Mutating a minibinder against chitosanase

The target is chitosanase, an enzyme that cleaves the polysaccharide chitosan. The surface covered by the binder includes an exposed tryptophan near the start of the chain, the end of a short helix and a loop rich in acidic residues. All structures and binding effects here are predictions from a model, and none is an experimental finding.

Target sequence: MGQPWTVGARCAPTGRGKAANPDANFSPSTLKFLKANTGLDGEQWNNIMKLVNKPEQDSLDWPKFYGYCEDIDDERGFTIGIFGATTGGPRDQGPDGPTLFKEFDAASGAGNPSIAGGLTRAGVRGGMQGPVLKISDSEKVFCGKIAALQNNAAWREAMWQTFYKVYIQYSVQQARQRGFGSALTIGSFVDTALNQGASGGSDTLQGLLSRSGGGDEKTFMTRFHAERSKVVDTNEYNQPPNGKNRVKQWSGLLSQGETDLKDADAAVLKATSWKMK

Starting binder, 93 residues: MKYKEKDFNPFSGPFRFNSIGDRRIAKNIKKAFFKFSKEHGISVDSLEFIDKFLKKVGINPDELKKILKKKPKLTPQERLYEALKFIMENKER

Predicted complex (target, then binder):
Amino acid sequence: MGQPWTVGARCAPTGRGKAANPDANFSPSTLKFLKANTGLDGEQWNNIMKLVNKPEQDSLDWPKFYGYCEDIDDERGFTIGIFGATTGGPRDQGPDGPTLFKEFDAASGAGNPSIAGGLTRAGVRGGMQGPVLKISDSEKVFCGKIAALQNNAAWREAMWQTFYKVYIQYSVQQARQRGFGSALTIGSFVDTALNQGASGGSDTLQGLLSRSGGGDEKTFMTRFHAERSKVVDTNEYNQPPNGKNRVKQWSGLLSQGETDLKDADAAVLKATSWKMK
Amino acid sequence: MKYKEKDFNPFSGPFRFNSIGDRRIAKNIKKAFFKFSKEHGISVDSLEFIDKFLKKVGINPDELKKILKKKPKLTPQERLYEALKFIMENKER
């Protein structure tokens, strides 16, 4: 008898997840936006997303999560999409899901009636209650609507705009403020912000940055990873291999000189017990 | 008196779940606990439950059973939380 908890994420029906051309995982407008605002190309962002999604979802096939939706029953509402936006709840009074739906409305223009109607002020299937986006549909109905958006261009754009506004923008600003710009540094900061929060606490990206000292990019990032490792190695964190390997993948890439993230798979295999498959 | 699935919240304990996947696993372990209890007629708050459940899923129960015997005053929620924590920690060994 197997271990019944190994059931994977409820995603949209499997679409194309692994593309030979990394740019196919993005819209052209998203690639242009990311290049202009981060300096990084589609291959680099594709590899950053693999490094983010492996510890989060145990999958390198991050594009299949555009239609991801789940009620984990963790009092944070629904968890949605490529970076796990939440609609909010008692344990999450600062959710990023409301921003995601605002970006979707903006990107849709006239809107997709089935989703836009669910969030209108006309008392349809959801609405804001303070900072929380309260969804009135059942998980089956709501997540079915999200899964149908897997290949929707406006939905994919909204995810990247939200991901940028909440996590990537601050990460890039912090790197550039220190004279750093490598894919490794930006990716490592984005991963930290997503996993532990961008600001507002000692274990957030902001908190770790304040403890990382100075110096050139390699010196700073070596200490940054050491400070992050202290957080994830504590007894309170007692993380499954994801926590330890999450930091080790970034520190391993740094020690191997993989600052542009063009050969990330090989470096991660050397540094961790993970197989990037 | 009967301890129900809705009464067990793995996210209110001290064990931290810092990834989406780990939170999903915790939710699925919870579901498996109560499904097994219902199917076999064994109360979730018993050492018999712990022994048979862990053996069924291929985990040696001995260390957890020792821990629970030293803590006889745990509530059903606290005992199930210890079992969930043990499973989460053991899947990493």
């Amino acid at each position: 008898m197997g271990q019944p908890w190994t059931v994977g994420a409820r995603c949209a029906p499997t679409g194309r997840g692994k593309a030979a051309n990394p740019d196919a995982n993005f819209s052209p407008s998203t690639l242009k936006f990311l290049k202009a605002n981060t300096g990084l190309d589609g291959e680099q962002w594709n590899n950053i997303m693999k490094l983010v999604n492996k510890p989060e979802q145990d999958s390198l096939d991050w594009p299949k999560f555009y239609g991801y939706c789940e009620d984990i029953d963790d009092e944070r509402g629904f968890t949605i999409g490529i970076f796990g936006a939440t609609t909010g709840g008692p344990r999450d009074q600062g959710p990023d899901g409301p921003t995601l739906f605002k970006e979707f409305d903006a990107a849709s223009g006239a809107g997709n009636p089935s989703i836009a109607g669910g969030l209108t002020r006309a008392g349809v299937r959801g609405g804001m209650q303070g900072p929380v986006l309260k969804i009135s549909d059942s998980e089956k109905v709501f997540c079915g609507k999200i899964a149908a958006l897997q290949n929707n261009a406006a939905w994919r754009e909204a995810m990247w705009q939200t991901f940028y506004k909440v996590y990537i923008q601050y990460s890039v600003q912090q790197a550039r403020q220190r004279g750093f710009g490598s894919a490794l540094t930006i990716g490592s900061f984005v991963d930290t912000a997503l996993n532990q929060g961008a600001s507002g606490g000692s274990d957030t990206l902001q908190g770790l940055l304040s403890r990382s000292g100075g110096g050139d990019e390699k010196t700073f990032m070596t200490r940054f990873h050491a400070e992050r490792s202290k957080v994830v190695d504590t007894n309170e964190y007692n993380q499954p291999p994801n926590g330890k390997n999450r930091v080790k993948q970034w520190s391993g890439l740094l020690s191997q000189g993989e600052t542009d993230l063009k050969d990330a798979d090989a470096a991660v295999l050397k540094a961790t017990s993970w197989k990037m498959k | 008196m009967k301890y129900k699935e809705k009464d067990f919240n793995p996210f209110s304990g001290p064990f931290r779940f810092n990834s989406i996947g780990d939170r999903r696993i915790a939710k699925n372990i919870k579901k498996a606990f109560f499904k097994f209890s219902k199917e076999h007629g064994i109360s979730v708050d018993s050492l018999e439950f712990i022994d048979k459940f862990l053996k069924k899923v291929g985990i040696n129960p001995d260390e957890l059973k020792k821990i629970l015997k030293k803590k006889p005053k745990l509530t059903p929620q606290e005992r199930l939380y210890e079992a969930l924590k043990f499973i989460m920690e053991n899947k990493e060994r």

At the start, the binder's first helix lies against target Glu56, Gln57 and the acidic loop from Glu70 to Asp74, while several hydrophobic binder side chains gather around target Trp5. Each round mutates the current lead, the best design so far, and is compared with it.

Round 1. After mutating arginine 24 to tyrosine, isoleucine 87 to leucine and methionine 88 to isoleucine, does the binder bind more or less avidly? Result: far less avidly, the model predicts, and the starting design stays. The variant cannot be placed reliably, so its contacts are unknown. In the lead, Arg24 forms a salt bridge with target Glu70 and hydrogen bonds to Gln57 and Tyr68, Ile87 rests on target Trp5, and Met88 has no lasting contact. Tyrosine cannot supply that salt bridge, a plausible cost, though the three mutations are not separated.

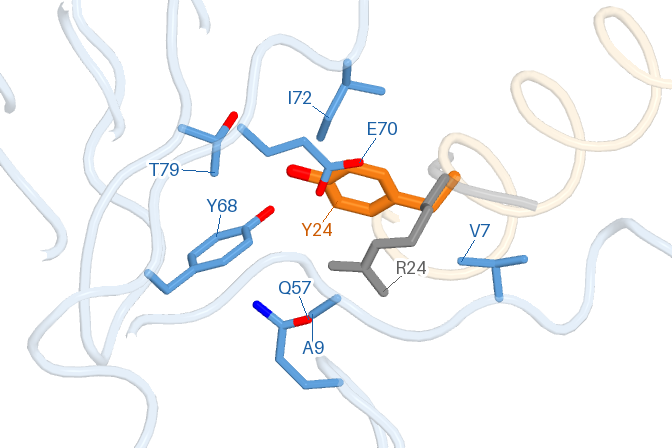
Arginine 24 to tyrosine, overlaid on the earlier pose near target Gln57, Tyr68 and Glu70, with the old side chain gray, the new one orange and target residues blue. Here and below, any dashes link polar atoms that lie close in one sampled model; some don't hold up in repeat predictions, and the text doesn't count them.

Round 2. Does mutating phenylalanine 11 to arginine, phenylalanine 15 to asparagine and alanine 32 to valine loosen the binder's hold? Result: yes, the predicted hold is reduced, and the mutations are dropped. Position 11 loses target Asp73 and Asp74, position 32 loses target Pro4, and Asn15 only brushes target Arg76 and Asp92. The binder also shifts, pulling Ile25 off target Trp5. Adding a positive charge evidently does not guarantee pairing with the acidic loop.

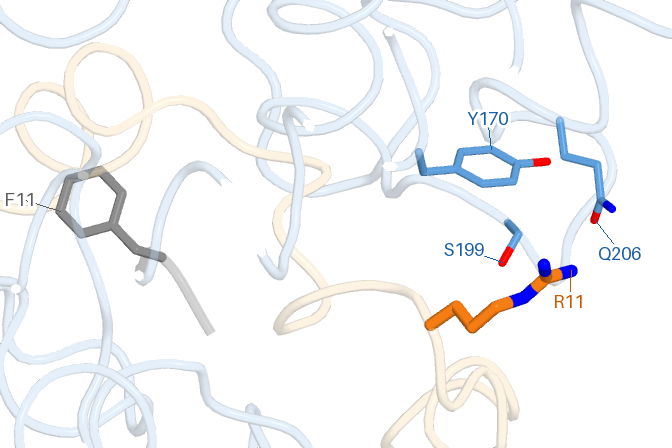
Phenylalanine 11 to arginine, with the old binder overlaid on the new pose, and target Tyr170, Ser199 and Gln206.

Round 3. Does asparagine 9 to lysine tend to improve or spoil binding? Result: it greatly improves predicted binding, and this becomes the current lead. Asn9 grazes target Glu75, while Lys9 has no stable partner, so direct contact does not explain the gain. Next door, binder Pro10 settles against target Asp73, Asp74 and Glu75 as Phe11 leaves the two aspartates. The lysine may favor this loop arrangement, or add long-range attraction to the acidic patch.

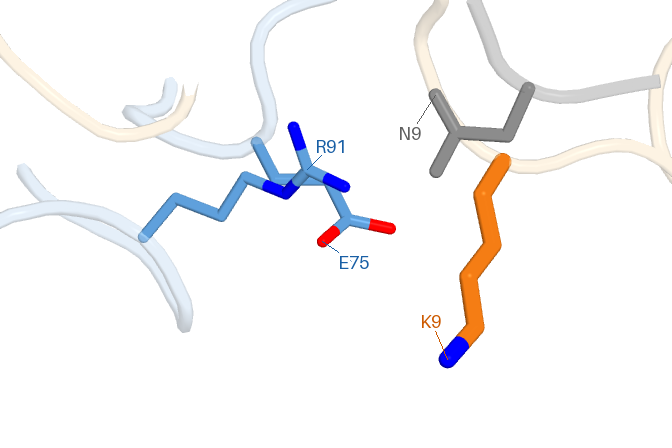
Asparagine 9 to lysine, with target Glu75 and Arg91.

Round 4. After phenylalanine 17 to asparagine, does binding go down? Result: yes, predicted binding falls, and Phe17 stays. The phenylalanine lies against target Gln196 and Asp203, and its backbone hydrogen bonds to Asn238. Asparagine keeps only Gln196, and binder Ile20 and Arg24 slip off target Ile72. A small polar side chain probably covers too little surface to steady this loop.

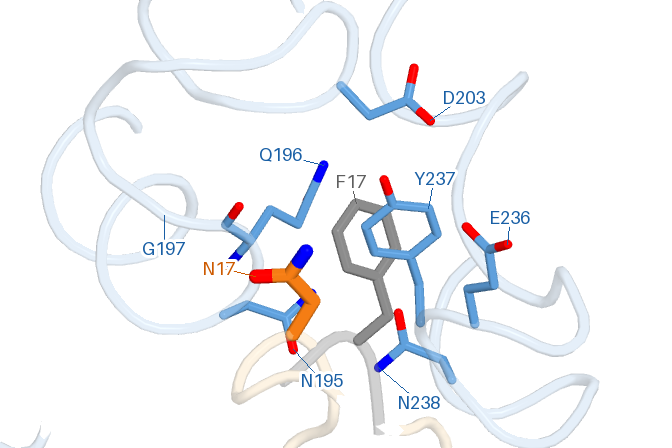
Phenylalanine 17 to asparagine, with target Gln196, Asp203 and Asn238.

Round 5. Does tyrosine 81 to histidine leave binding better or worse than in the current lead? Result: worse, by prediction, so Tyr81 is kept. From the fourth helix, the tyrosine reaches target Glu236 and Tyr237, whereas histidine just skims Tyr237. Binder Pro10 also loses target Asp74 and Glu75. The smaller ring seems to give less support at this edge.

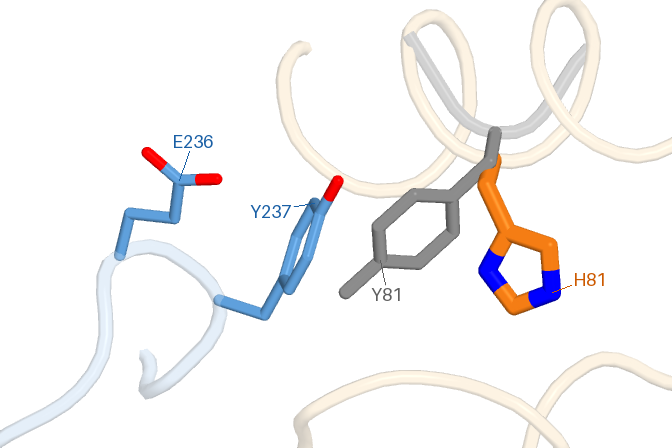
Tyrosine 81 to histidine, with target Glu236 and Tyr237.

Round 6. Suppose we mutate serine 12 to tyrosine, phenylalanine 15 to leucine and lysine 30 to arginine: what happens to binding? Result: it is expected to weaken, and the lead stands. Tyr12 trades the serine's backbone hydrogen bond to target Arg91 for contact with Asp74, Glu75 and Arg91, including a hydrogen bond to Glu75. Leu15 loses a faint touch on target Arg76, and Arg30 preserves the salt bridge to target Asp73. Binder Pro10 leaves target Asp74, so the new contacts may displace useful ones, but no single cause stands out.

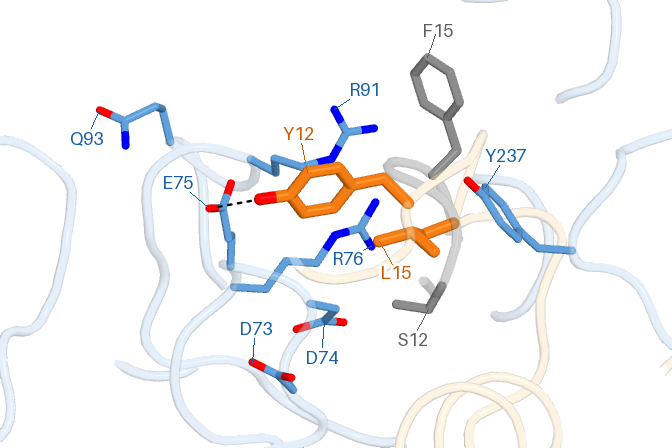
Serine 12 to tyrosine and phenylalanine 15 to leucine, with target Asp74, Glu75, Arg76 and Arg91.

Round 7. With asparagine 18 to threonine, lysine 27 to valine and glutamate 92 to leucine, is binding more or less avid? Result: much less avid in the model, and none is retained. Lys27 has a salt bridge to target Glu70 and a hydrogen bond to the backbone of Asp71; valine can make neither and merely rests against Asp73 and Asp74. Thr18 meets target Tyr237, and position 92 exchanges a backbone hydrogen bond to target Trp5 for contact with Pro240, Pro241 and Lys277. Losing a positive charge beside the acidic loop is a likely, though unisolated, cause.

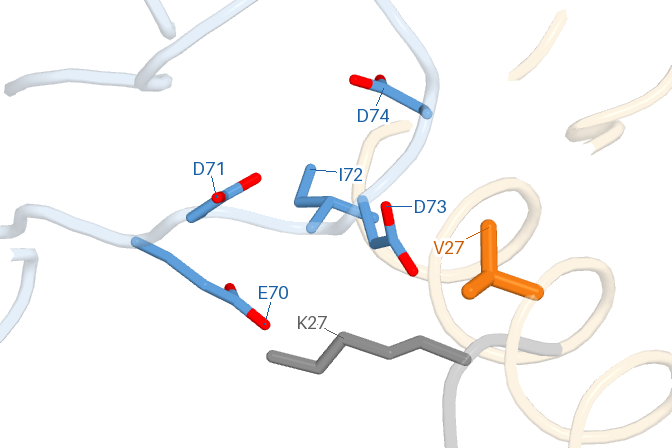
Lysine 27 to valine, with target Glu70, Asp71, Ile72, Asp73 and Asp74.

Round 8. Do phenylalanine 11 to tyrosine, aspartate 22 to asparagine and lysine 30 to asparagine reduce the hold on the target? Result: yes, the computed hold drops sharply, and the lead is unchanged. The model finds no dependable placement for this variant. In the lead, Phe11 grazes target Tyr237, Asp22 hydrogen bonds to target Asn242, and Lys30 pairs with target Asp73. Neutralizing the two charged residues may undermine those polar links, but their shares are unknown.

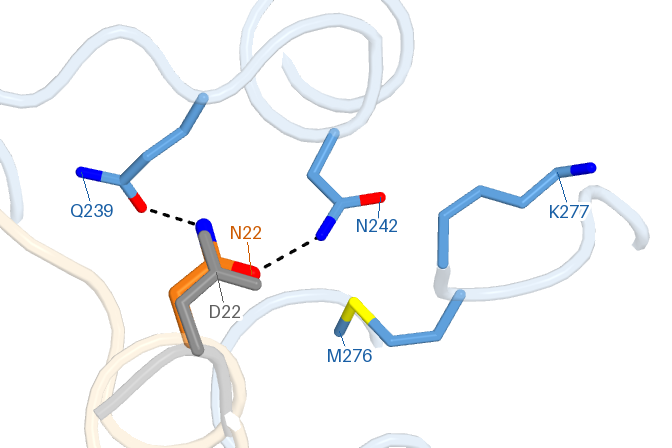
Aspartate 22 to asparagine, with target Gln239 and Asn242.

Round 9. Does proline 10 to glutamate improve or spoil binding? Result: it tends to spoil predicted binding, so Pro10 remains. Glutamate gains a salt bridge with target Arg91, but gives up the proline's contact with Asp73 and Asp74 and sits close to Glu75. Repulsion and lost contact plausibly outweigh the new ion pair.

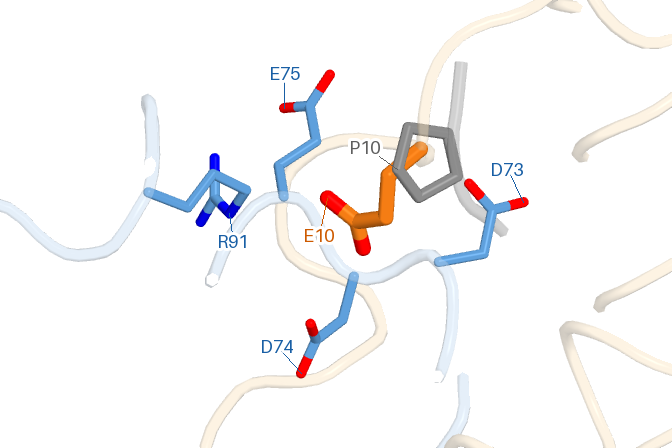
Proline 10 to glutamate, with target Asp73, Asp74, Glu75 and Arg91.

Round 10. After proline 14 to alanine, arginine 23 to lysine and isoleucine 29 to methionine, does binding go down? Result: no, predicted binding goes up, and all three enter the current lead. Ala14 touches target Tyr237 more lightly than proline does. Lys23 keeps the arginine's contact with target Ile72 and salt bridge to Asp74, and Met29, like isoleucine, lies on target Pro4 and Trp5. These contacts do not account for the gain, and no one mutation can be credited.

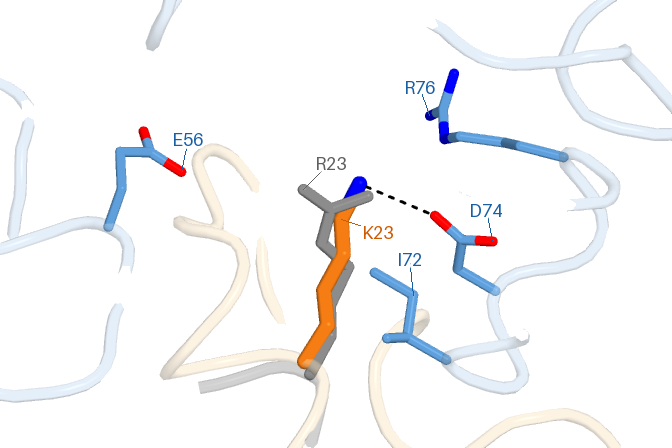
Arginine 23 to lysine, with target Ile72, Asp74 and Arg76.

Round 11. Is binding better or worse with phenylalanine 15 to proline? Result: worse, the model says, and Phe15 stays. In this lead its ring lies against target Gln239 and Pro240. Proline leaves both, and its backbone hydrogen bonds to target Arg76 instead. Losing the ring or constraining the loop could be responsible.

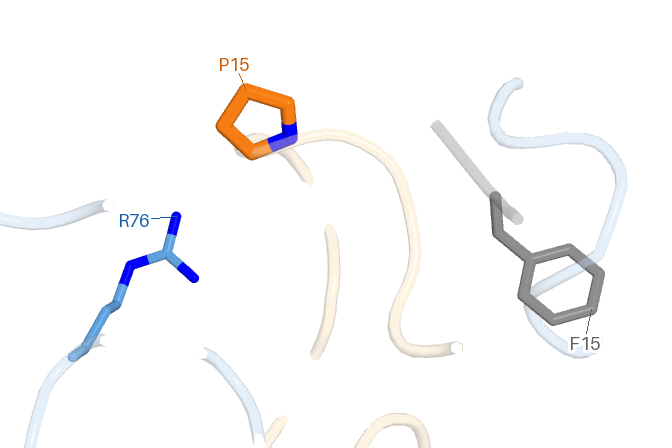
Phenylalanine 15 to proline, with the old binder overlaid on the new pose, and target Arg76.

Round 12. Suppose we introduce proline 10 to phenylalanine, lysine 23 to arginine and lysine 85 to phenylalanine: how does binding respond? Result: little change is predicted, and the lead keeps its place. Phe10 touches target Asp74 and Arg91 but loses Asp73 and Glu75. Arg23 makes the same contacts as lysine, and Phe85 extends the lysine's contact with target Tyr237 along to Pro240. Gains and losses may cancel, or each may be small.

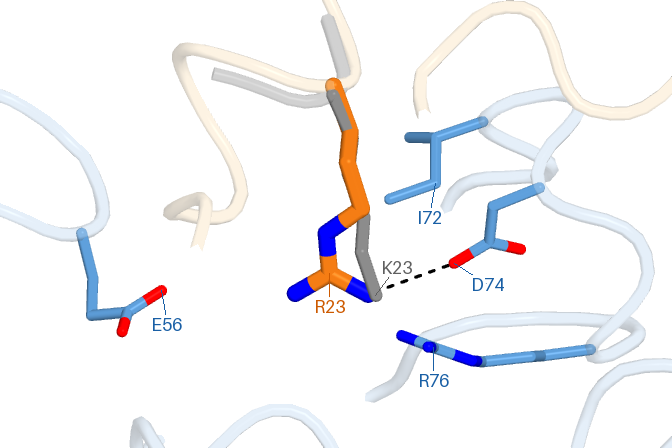
Lysine 23 to arginine, with target Ile72, Asp74 and Arg76.

Round 13. After lysine 23 to methionine, does the binder bind more or less avidly? Result: less avidly, by prediction, so Lys23 is retained. Methionine still lies against target Ile72 and Asp74 but cannot form the salt bridge to Asp74. The charge that lysine and arginine share appears worth having, even with target Arg76 nearby.

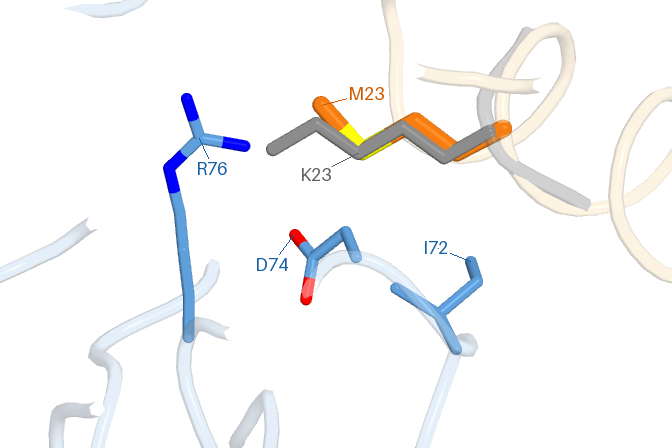
Lysine 23 to methionine, with target Ile72, Asp74 and Arg76.

Round 14. Do isoleucine 59 to tyrosine, phenylalanine 86 to histidine and lysine 91 to arginine loosen the hold? Result: yes, the modelled hold is greatly reduced, and they are discarded. Position 59 still only brushes target Trp5, His86 loses a light touch on target Tyr237, and binder Arg91 leaves target Trp5 and Lys277 for a salt bridge with Asp58. The binder moves, and Pro10 comes off the acidic loop, which may cost more than the new bridge returns.

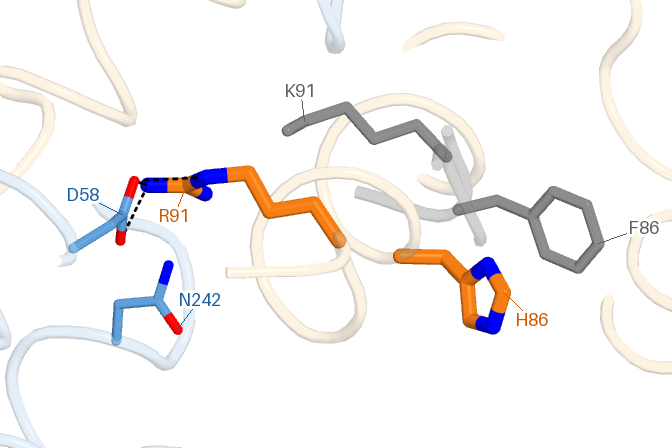
Lysine 91 to arginine and phenylalanine 86 to histidine, with the old binder overlaid on the new pose, and target Asp58 and Asn242.

The best design comes from round 10 and carries asparagine 9 to lysine, proline 14 to alanine, arginine 23 to lysine and isoleucine 29 to methionine. It is predicted to bind far better than the start, with a confidently modelled interface.

Final binder: MKYKEKDFKPFSGAFRFNSIGDKRIAKNMKKAFFKFSKEHGISVDSLEFIDKFLKKVGINPDELKKILKKKPKLTPQERLYEALKFIMENKER

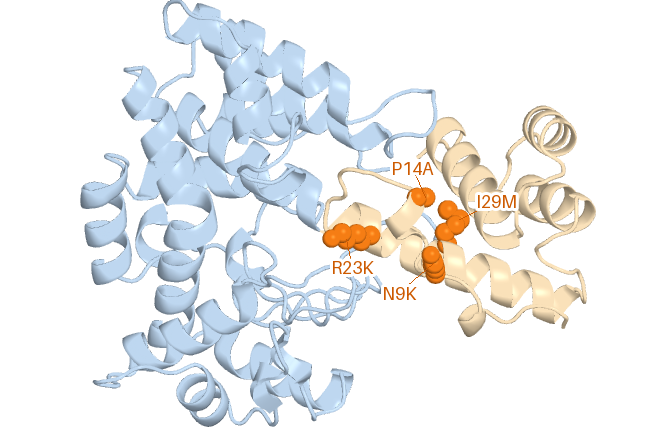
The whole final complex, with the target pale blue, the binder pale orange and side chains that differ from the start as orange spheres.

The predictions favor positive binder side chains facing the target's acidic loop: lysine or arginine at 23 and lysine at 9, with less direct support for Arg24, Lys27 and Lys30. They favor Pro10 against that loop, and aromatic rings at binder positions 15, 17 and 81 toward target Gln196, Asp203 and the stretch from Glu236 to Pro240. The best model also anchors the backbone of binder Ile20 and Gly21 to target Glu56, links binder Asp22 to target Asn242, and surrounds target Trp5 with the binder's hydrophobic Ile25, Met29, Val57 and Ile87. The predictions disfavor an acid at 10, a neutral residue at 23, smaller replacements for those rings, and new contacts won by displacing the binder from the acidic loop.